Substitutions in a nanobody against a Lachnospiraceae DUF3969 family protein

The target was a DUF3969 family protein from Lachnospiraceae, possibly a single domain of it: MLLNKREGKNMKIEQVNFRKKSSDEKILLLMIVGALTALRERKVSVDEMSYFLFHPGMISKLKQKHCRKEILRIVREGCELEDIEDLVPEALPEAVDELYRRAMKLLGEMEEEKRHVWVKIKK

The starting nanobody, numbered sequentially along its chain, was: QVQLVESGGGLVQAGGSLRLSCTASGYTSGITMMAWYRQAPGKERELVAAIRRRGRTFYADSVKGRFTISRDNTKNTVSLQMDSLKPEDTAVYYCNAEPLNILSLIFEDFWGQGTQVTVSS

Folding the sequences together gives this model.
Amino acid sequence: MLLNKREGKNMKIEQVNFRKKSSDEKILLLMIVGALTALRERKVSVDEMSYFLFHPGMISKLKQKHCRKEILRIVREGCELEDIEDLVPEALPEAVDELYRRAMKLLGEMEEEKRHVWVKIKK
Amino acid sequence: QVQLVESGGGLVQAGGSLRLSCTASGYTSGITMMAWYRQAPGKERELVAAIRRRGRTFYADSVKGRFTISRDNTKNTVSLQMDSLKPEDTAVYYCNAEPLNILSLIFEDFWGQGTQVTVSS
């Protein structure tokens, strides 16, 4: 699910959180907002974000972890951004914007994480 | 408004091969992803393989290296080449097509009727 992986990379980001599903979902939402912001600002391509986050493998994994439906829907619709780019390119900015607003609204509705460290960087 | 017609199922010995095919007809211009799902008796329907319009593919871990999905956007056909078949691949296989959801009033995927694949040991 997360960017951090278990393959001995020189630097990786790991979620060190065994306590609450909501913290995992908040980290995911922050990643989604980051991706959508980068798309809106044209700093990354739709294709790159489809490889990174908006793909069927992510949906399958999030279903397996019983992620809340609102987040699943955002990810599923994010998977459609490449199709919008191909079929209705003039609609792409609004589609990105709409997903961004929904992700931000949901993030704002979540309880504040009271832990001091969510993510650690391993050497 | 979209009909999916599957073919290619049947009975095969373990280690054998089958090729499933599915053709979409009707108003197909809004189809984004096409996929194969399967459902074995007593189990939930699971994604087997999916292919997006740009050709990116996704496979369940259980079928990687043995199954190959391909798509012809001109003919709106998706195929699943299934090699090195195992008894645990026995299931009803369903073709699935997703409409463009984010700009559409259509909220449901399109499904074929299913085709039986039986792998004997």

All structures and changes in binding were predicted rather than measured.

Against the starting design, R52->K in CDR2 with I102->T in CDR3 was predicted to give a better binder. K52 kept the arginine's salt bridge to target D83 and hydrogen bond to the target C79 backbone, lost the bridge to E82, and reached P56. T102 lay against target V88, where isoleucine had met A95. The pose also shifted, so neither substitution could take sole credit. Both entered the running best.

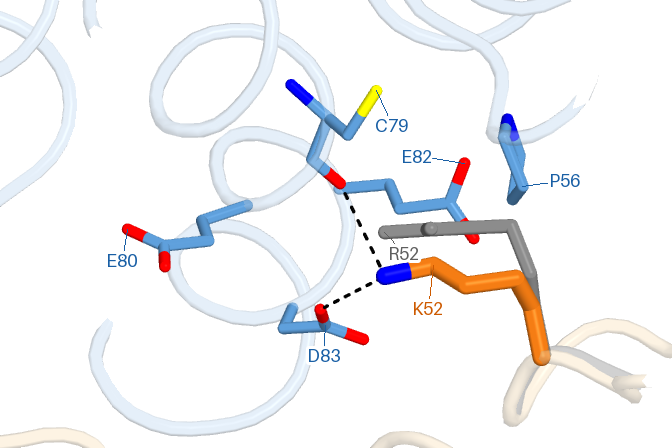
R52->K near target P56, C79, E82 and D83, with the old side chain gray, the new one orange and target residues blue. Throughout, dashed lines are the polar contacts of just the one model drawn; some don't hold up in repeat predictions, and the text doesn't count them.

Relative to the running best, S29->L in CDR1 probably bound about the same. Serine had only grazed target L87, and leucine found no lasting partner. In a shifted pose, the binder's CDR3 traded contacts with target L87 and V88 for contacts with E80. S29 was kept.

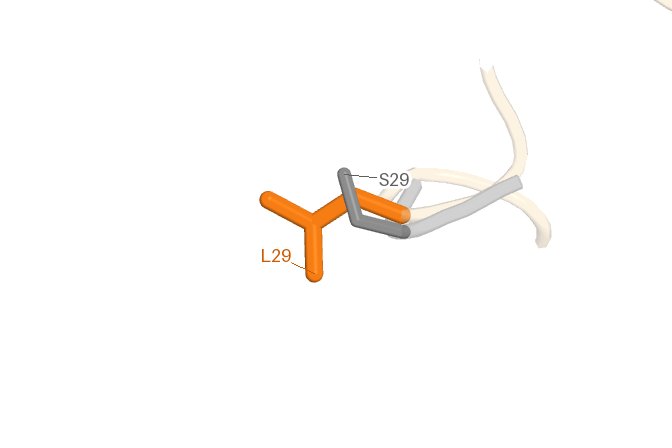
S29->L, with the old binder laid onto the new pose and no target residue close enough to draw.

The next candidate combined R53->M, R54->N and R56->L in CDR2, and the predicted outcome was a steep decline. No reliable pose emerged. Binder R54 had formed salt bridges with target D47, E85 and D86, and R56 with D47 and E82, while R53 made only glancing contact. Stripping positive charge from a loop facing so many carboxylates was the likely cause, and the arginines stayed.

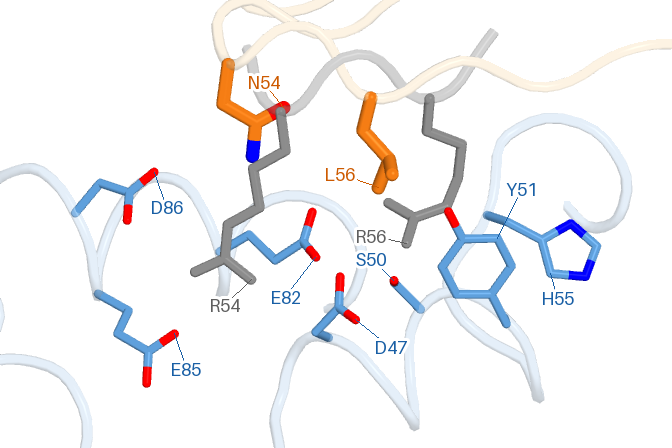
R56->L and R54->N among target D47, Y51, E82, E85 and D86.

The variant with T32->E in CDR1 and R53->F looked, in the model, like a worse binder than the running best. It docked differently. Binder T32 had rested on target D83, and glutamate put a negative charge beside that aspartate, plausibly repelling it. F53 made no consistent contact. Either substitution could have contributed, and both were dropped.

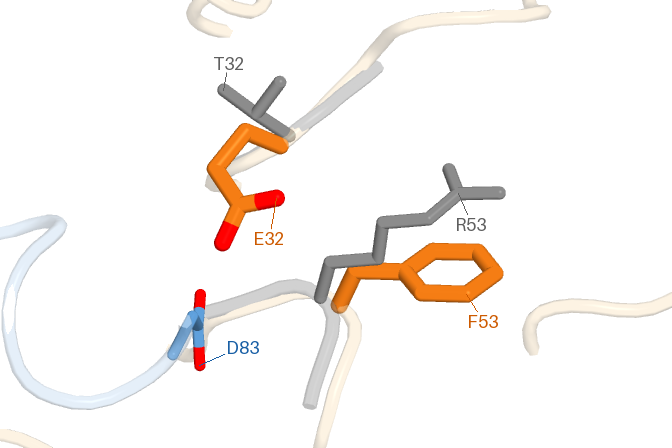
T32->E and R53->F with target D83, the old binder laid onto the new pose.

T32->K, placed alone in the running best, shifted predicted binding very unfavorably. Lysine might have been expected to pair with target D83, yet no dependable pose was found. With both charges faring poorly, the position seemed to need a compact side chain more than a charged one. Threonine stayed.

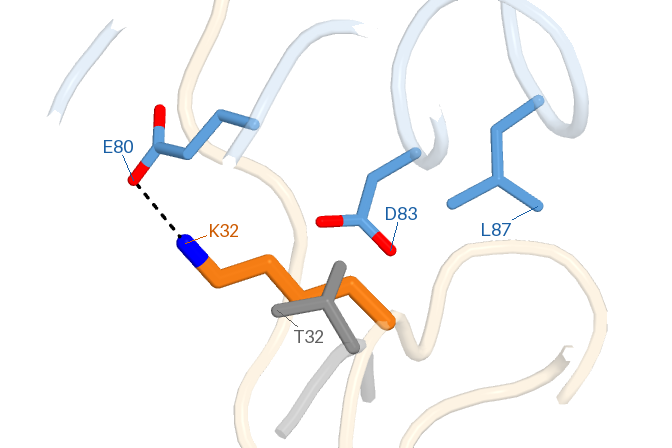
T32->K near target E80, D83 and L87.

In this binder, F58->Y in CDR2 with E98->R and L100->F in CDR3 boosted predicted binding. Binder E98 had lacked a steady partner, whereas R98 formed a salt bridge with target E80. F100 extended leucine's contact with target L87 to I84 and V88, a hydrophobic patch suited to an aromatic ring. Y58 held target P56 but let go of G57 and S60, and binder L47 and A50 also settled onto P56. All three were carried forward, their separate contributions unknown.

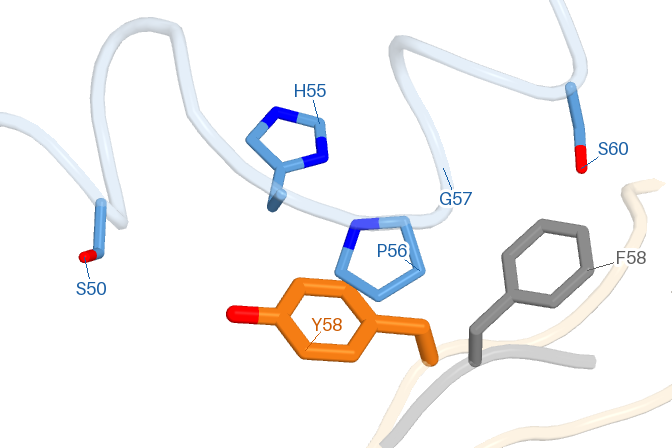
F58->Y beside target H55, P56, G57 and S60.

Against the running best, R56->Y, Y58->L and R98->K together were predicted to leave a far poorer binder. Binder R56 had lain against target S50 and Y51. Y56 kept Y51 and added hydrogen bonds to H55 and the G57 backbone, while L58 still touched target P56. However, K98 lost the salt bridge to target E80, perhaps through shorter reach, and binder L47 and A50 left P56. These losses apparently outweighed the gains, and the candidate was discarded.

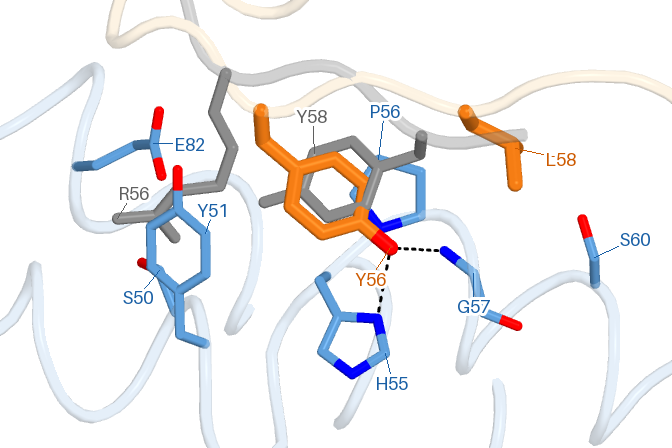
R56->Y and Y58->L near target Y51, H55, P56 and G57.

Relative to the running best, R53->E, R54->H and R56->F probably bound far worse. The model gave no trustworthy pose. Binder R53, by then bridged to target D86, had its charge reversed, and a mostly neutral histidine was unlikely to replace R54 among target D47, E85 and D86. None was kept.

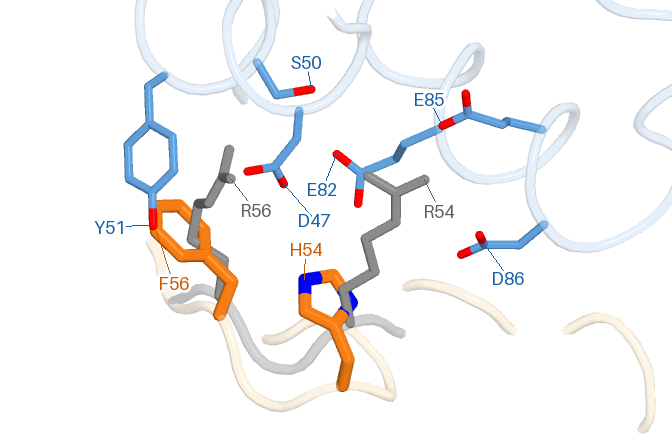
R56->F and R54->H with target D47, Y51, E82, E85 and D86, the variant laid onto the earlier design's pose.

Another candidate carried R53->S, R54->Y and F100->S, and the predicted outcome was a large decline. The binder could not be placed with confidence. It had given up both the arginines facing target D86 and its acidic neighbors and the ring covering target I84, L87 and V88. Either loss might have sufficed, and the running best stood.

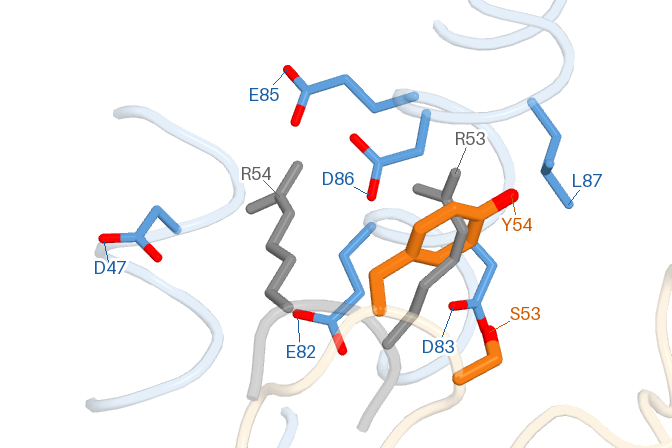
R54->Y and R53->S near target D47, E82, E85, D86 and L87.

The variant with R53->F and R98->K looked, by prediction, like a much worse binder than the running best. It too lacked a credible pose. Phenylalanine could not reproduce binder R53's salt bridge to target D86, and lysine at 98 had already failed once to hold target E80. The two effects could not be separated, and both arginines remained.

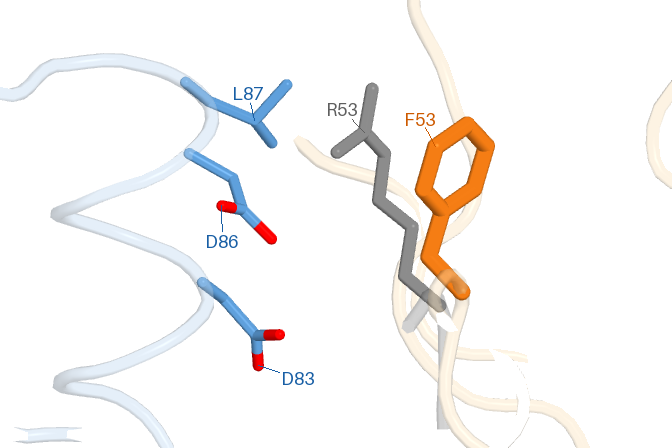
R53->F beside target D83, D86 and L87.

T32->V, placed in the running best, favorably shifted predicted binding. Valine rested on target D83 as threonine had, and the only addition was binder K52 touching target P56, so the contacts did little to explain the gain. Valine keeps threonine's branched shape without its hydroxyl, consistent with a preference for something small and uncharged. It was carried forward.

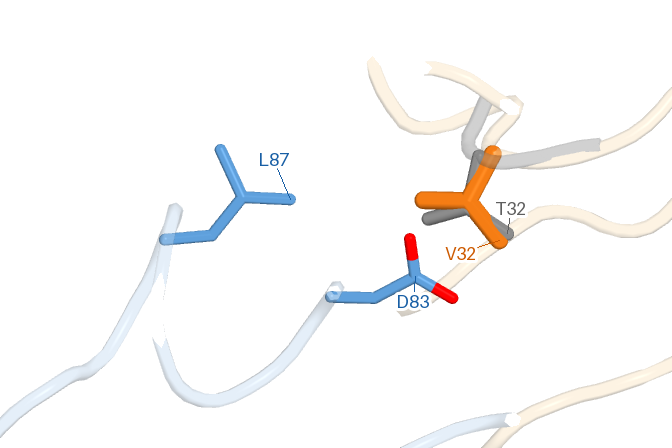
T32->V beside target D83 and L87.

In this binder, T102->F reduced predicted binding. The ring lay on target L87 instead of V88, while binder R53 lost its packing on L87, F100 lost I84 and L105 lost V88. The added bulk probably disturbed neighbors that already covered this patch. T102 was retained.

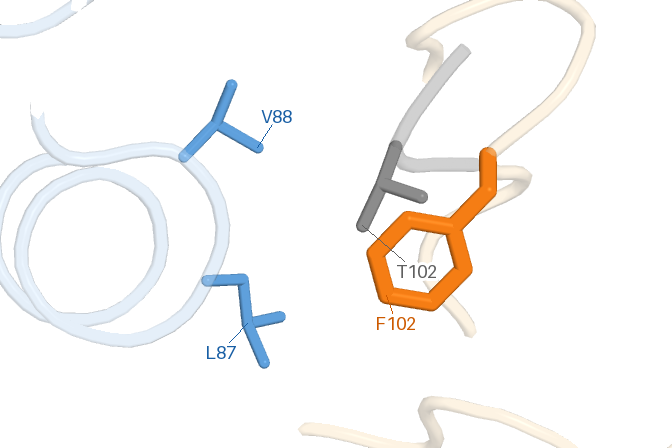
T102->F beside target L87 and V88.

Against the running best, R56->Y with F100->L and L105->V in CDR3 was predicted to leave a much poorer binder. Y56 again hydrogen-bonded to target H55, but gave up arginine's salt bridge to D47. L100 touched only target L87, and V105 moved from V88 to I84 and A91. Binder K52 also exchanged its bridge to target D83 for hydrogen bonds to S50 and the F54 backbone. Lost charge pairing and thinner hydrophobic cover may both have mattered, and the set was rejected.

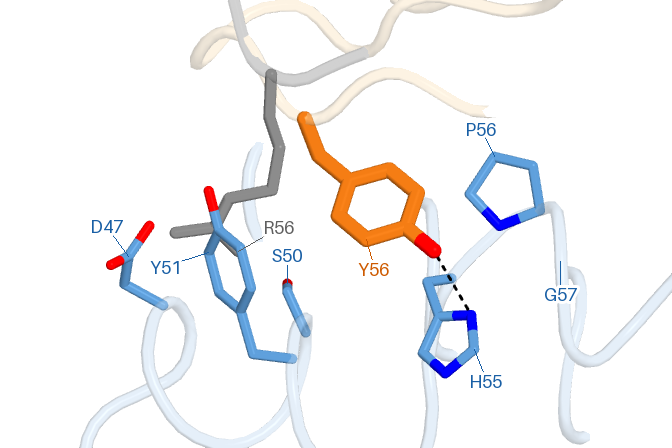
R56->Y near target D47, Y51, H55 and P56.

Relative to the running best, K52->A with F107->R in CDR3 probably bound far worse. No convincing pose remained. Alanine could supply neither binder K52's salt bridge to target D83 nor its hydrogen bond to the C79 backbone. Arginine offered charge near target E80 and D83, but replaced a ring that had lain across them and I84. Neither was tested alone, and neither was kept.

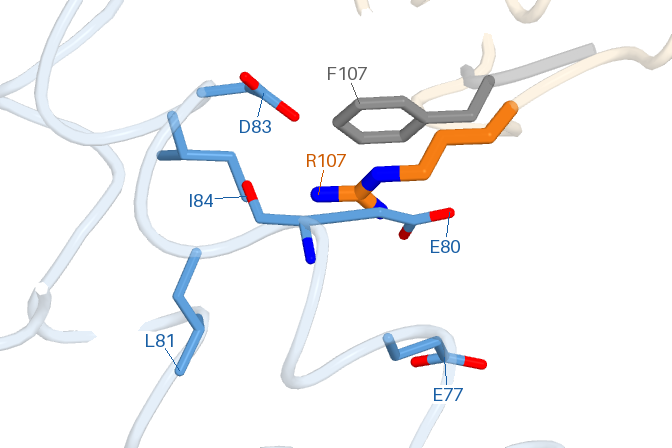
F107->R with target E80, D83 and I84, the variant laid onto the earlier design's pose.

A further candidate introduced G30->N in CDR1, and the predicted outcome was essentially no change. Asparagine touched target L87 where glycine had no regular contact, but a polar amide probably gained little from a leucine. G30 stayed.

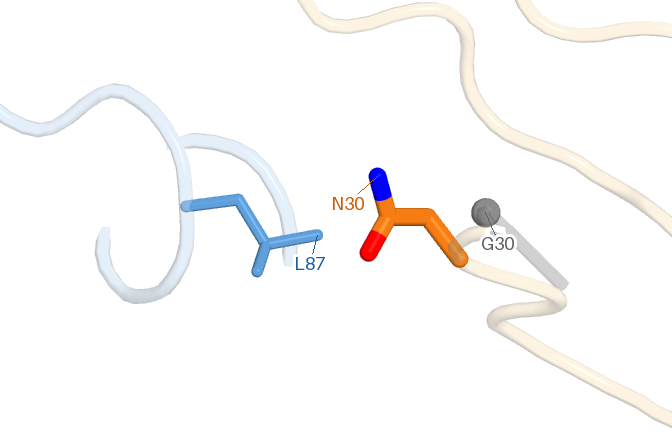
G30->N beside target L87.

The best design overall carried T32->V, R52->K, F58->Y, E98->R, L100->F and I102->T. It had a confidently modelled interface and was predicted to bind far better than the start. Its sequence was: QVQLVESGGGLVQAGGSLRLSCTASGYTSGIVMMAWYRQAPGKERELVAAIKRRGRTYYADSVKGRFTISRDNTKNTVSLQMDSLKPEDTAVYYCNARPFNTLSLIFEDFWGQGTQVTVSS

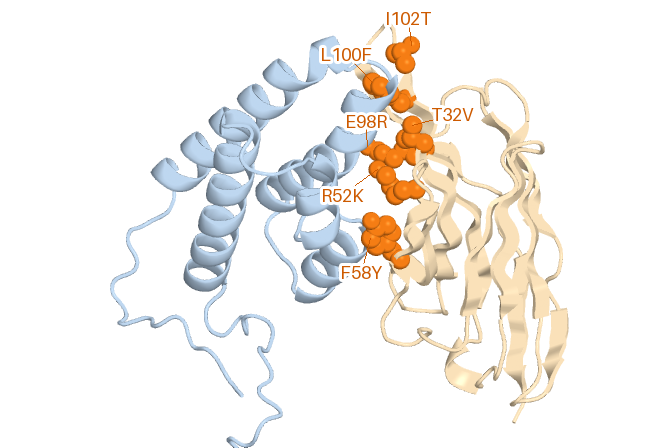
The final complex, with the target pale blue, the binder pale orange and side chains that differ from the start as orange spheres.

The predictions favored positive charge facing the target's acidic helical surface: binder K52 at D83, R53 at D86, R54 at D47, E85 and D86, R56 at D47, and R98 at E80. They also favored hydrophobic cover, with binder F100 on target I84, L87 and V88, F107 on I84, L105 and a modest T102 on V88, and L47, A50 and Y58 around P56. Most of these preferences were inferred from grouped substitutions, and binder R98 and K64 still sat near like charges on target R76 and K61.

Single substitutions gave the clearest guidance: the predictions favored small, uncharged valine at binder position 32, disfavored lysine there and phenylalanine at 102, and were indifferent to the changes tried at 29 and 30. They also argued against replacing the CDR2 arginines, swapping R98 for lysine or shrinking F100, since every candidate that did so was predicted to bind worse.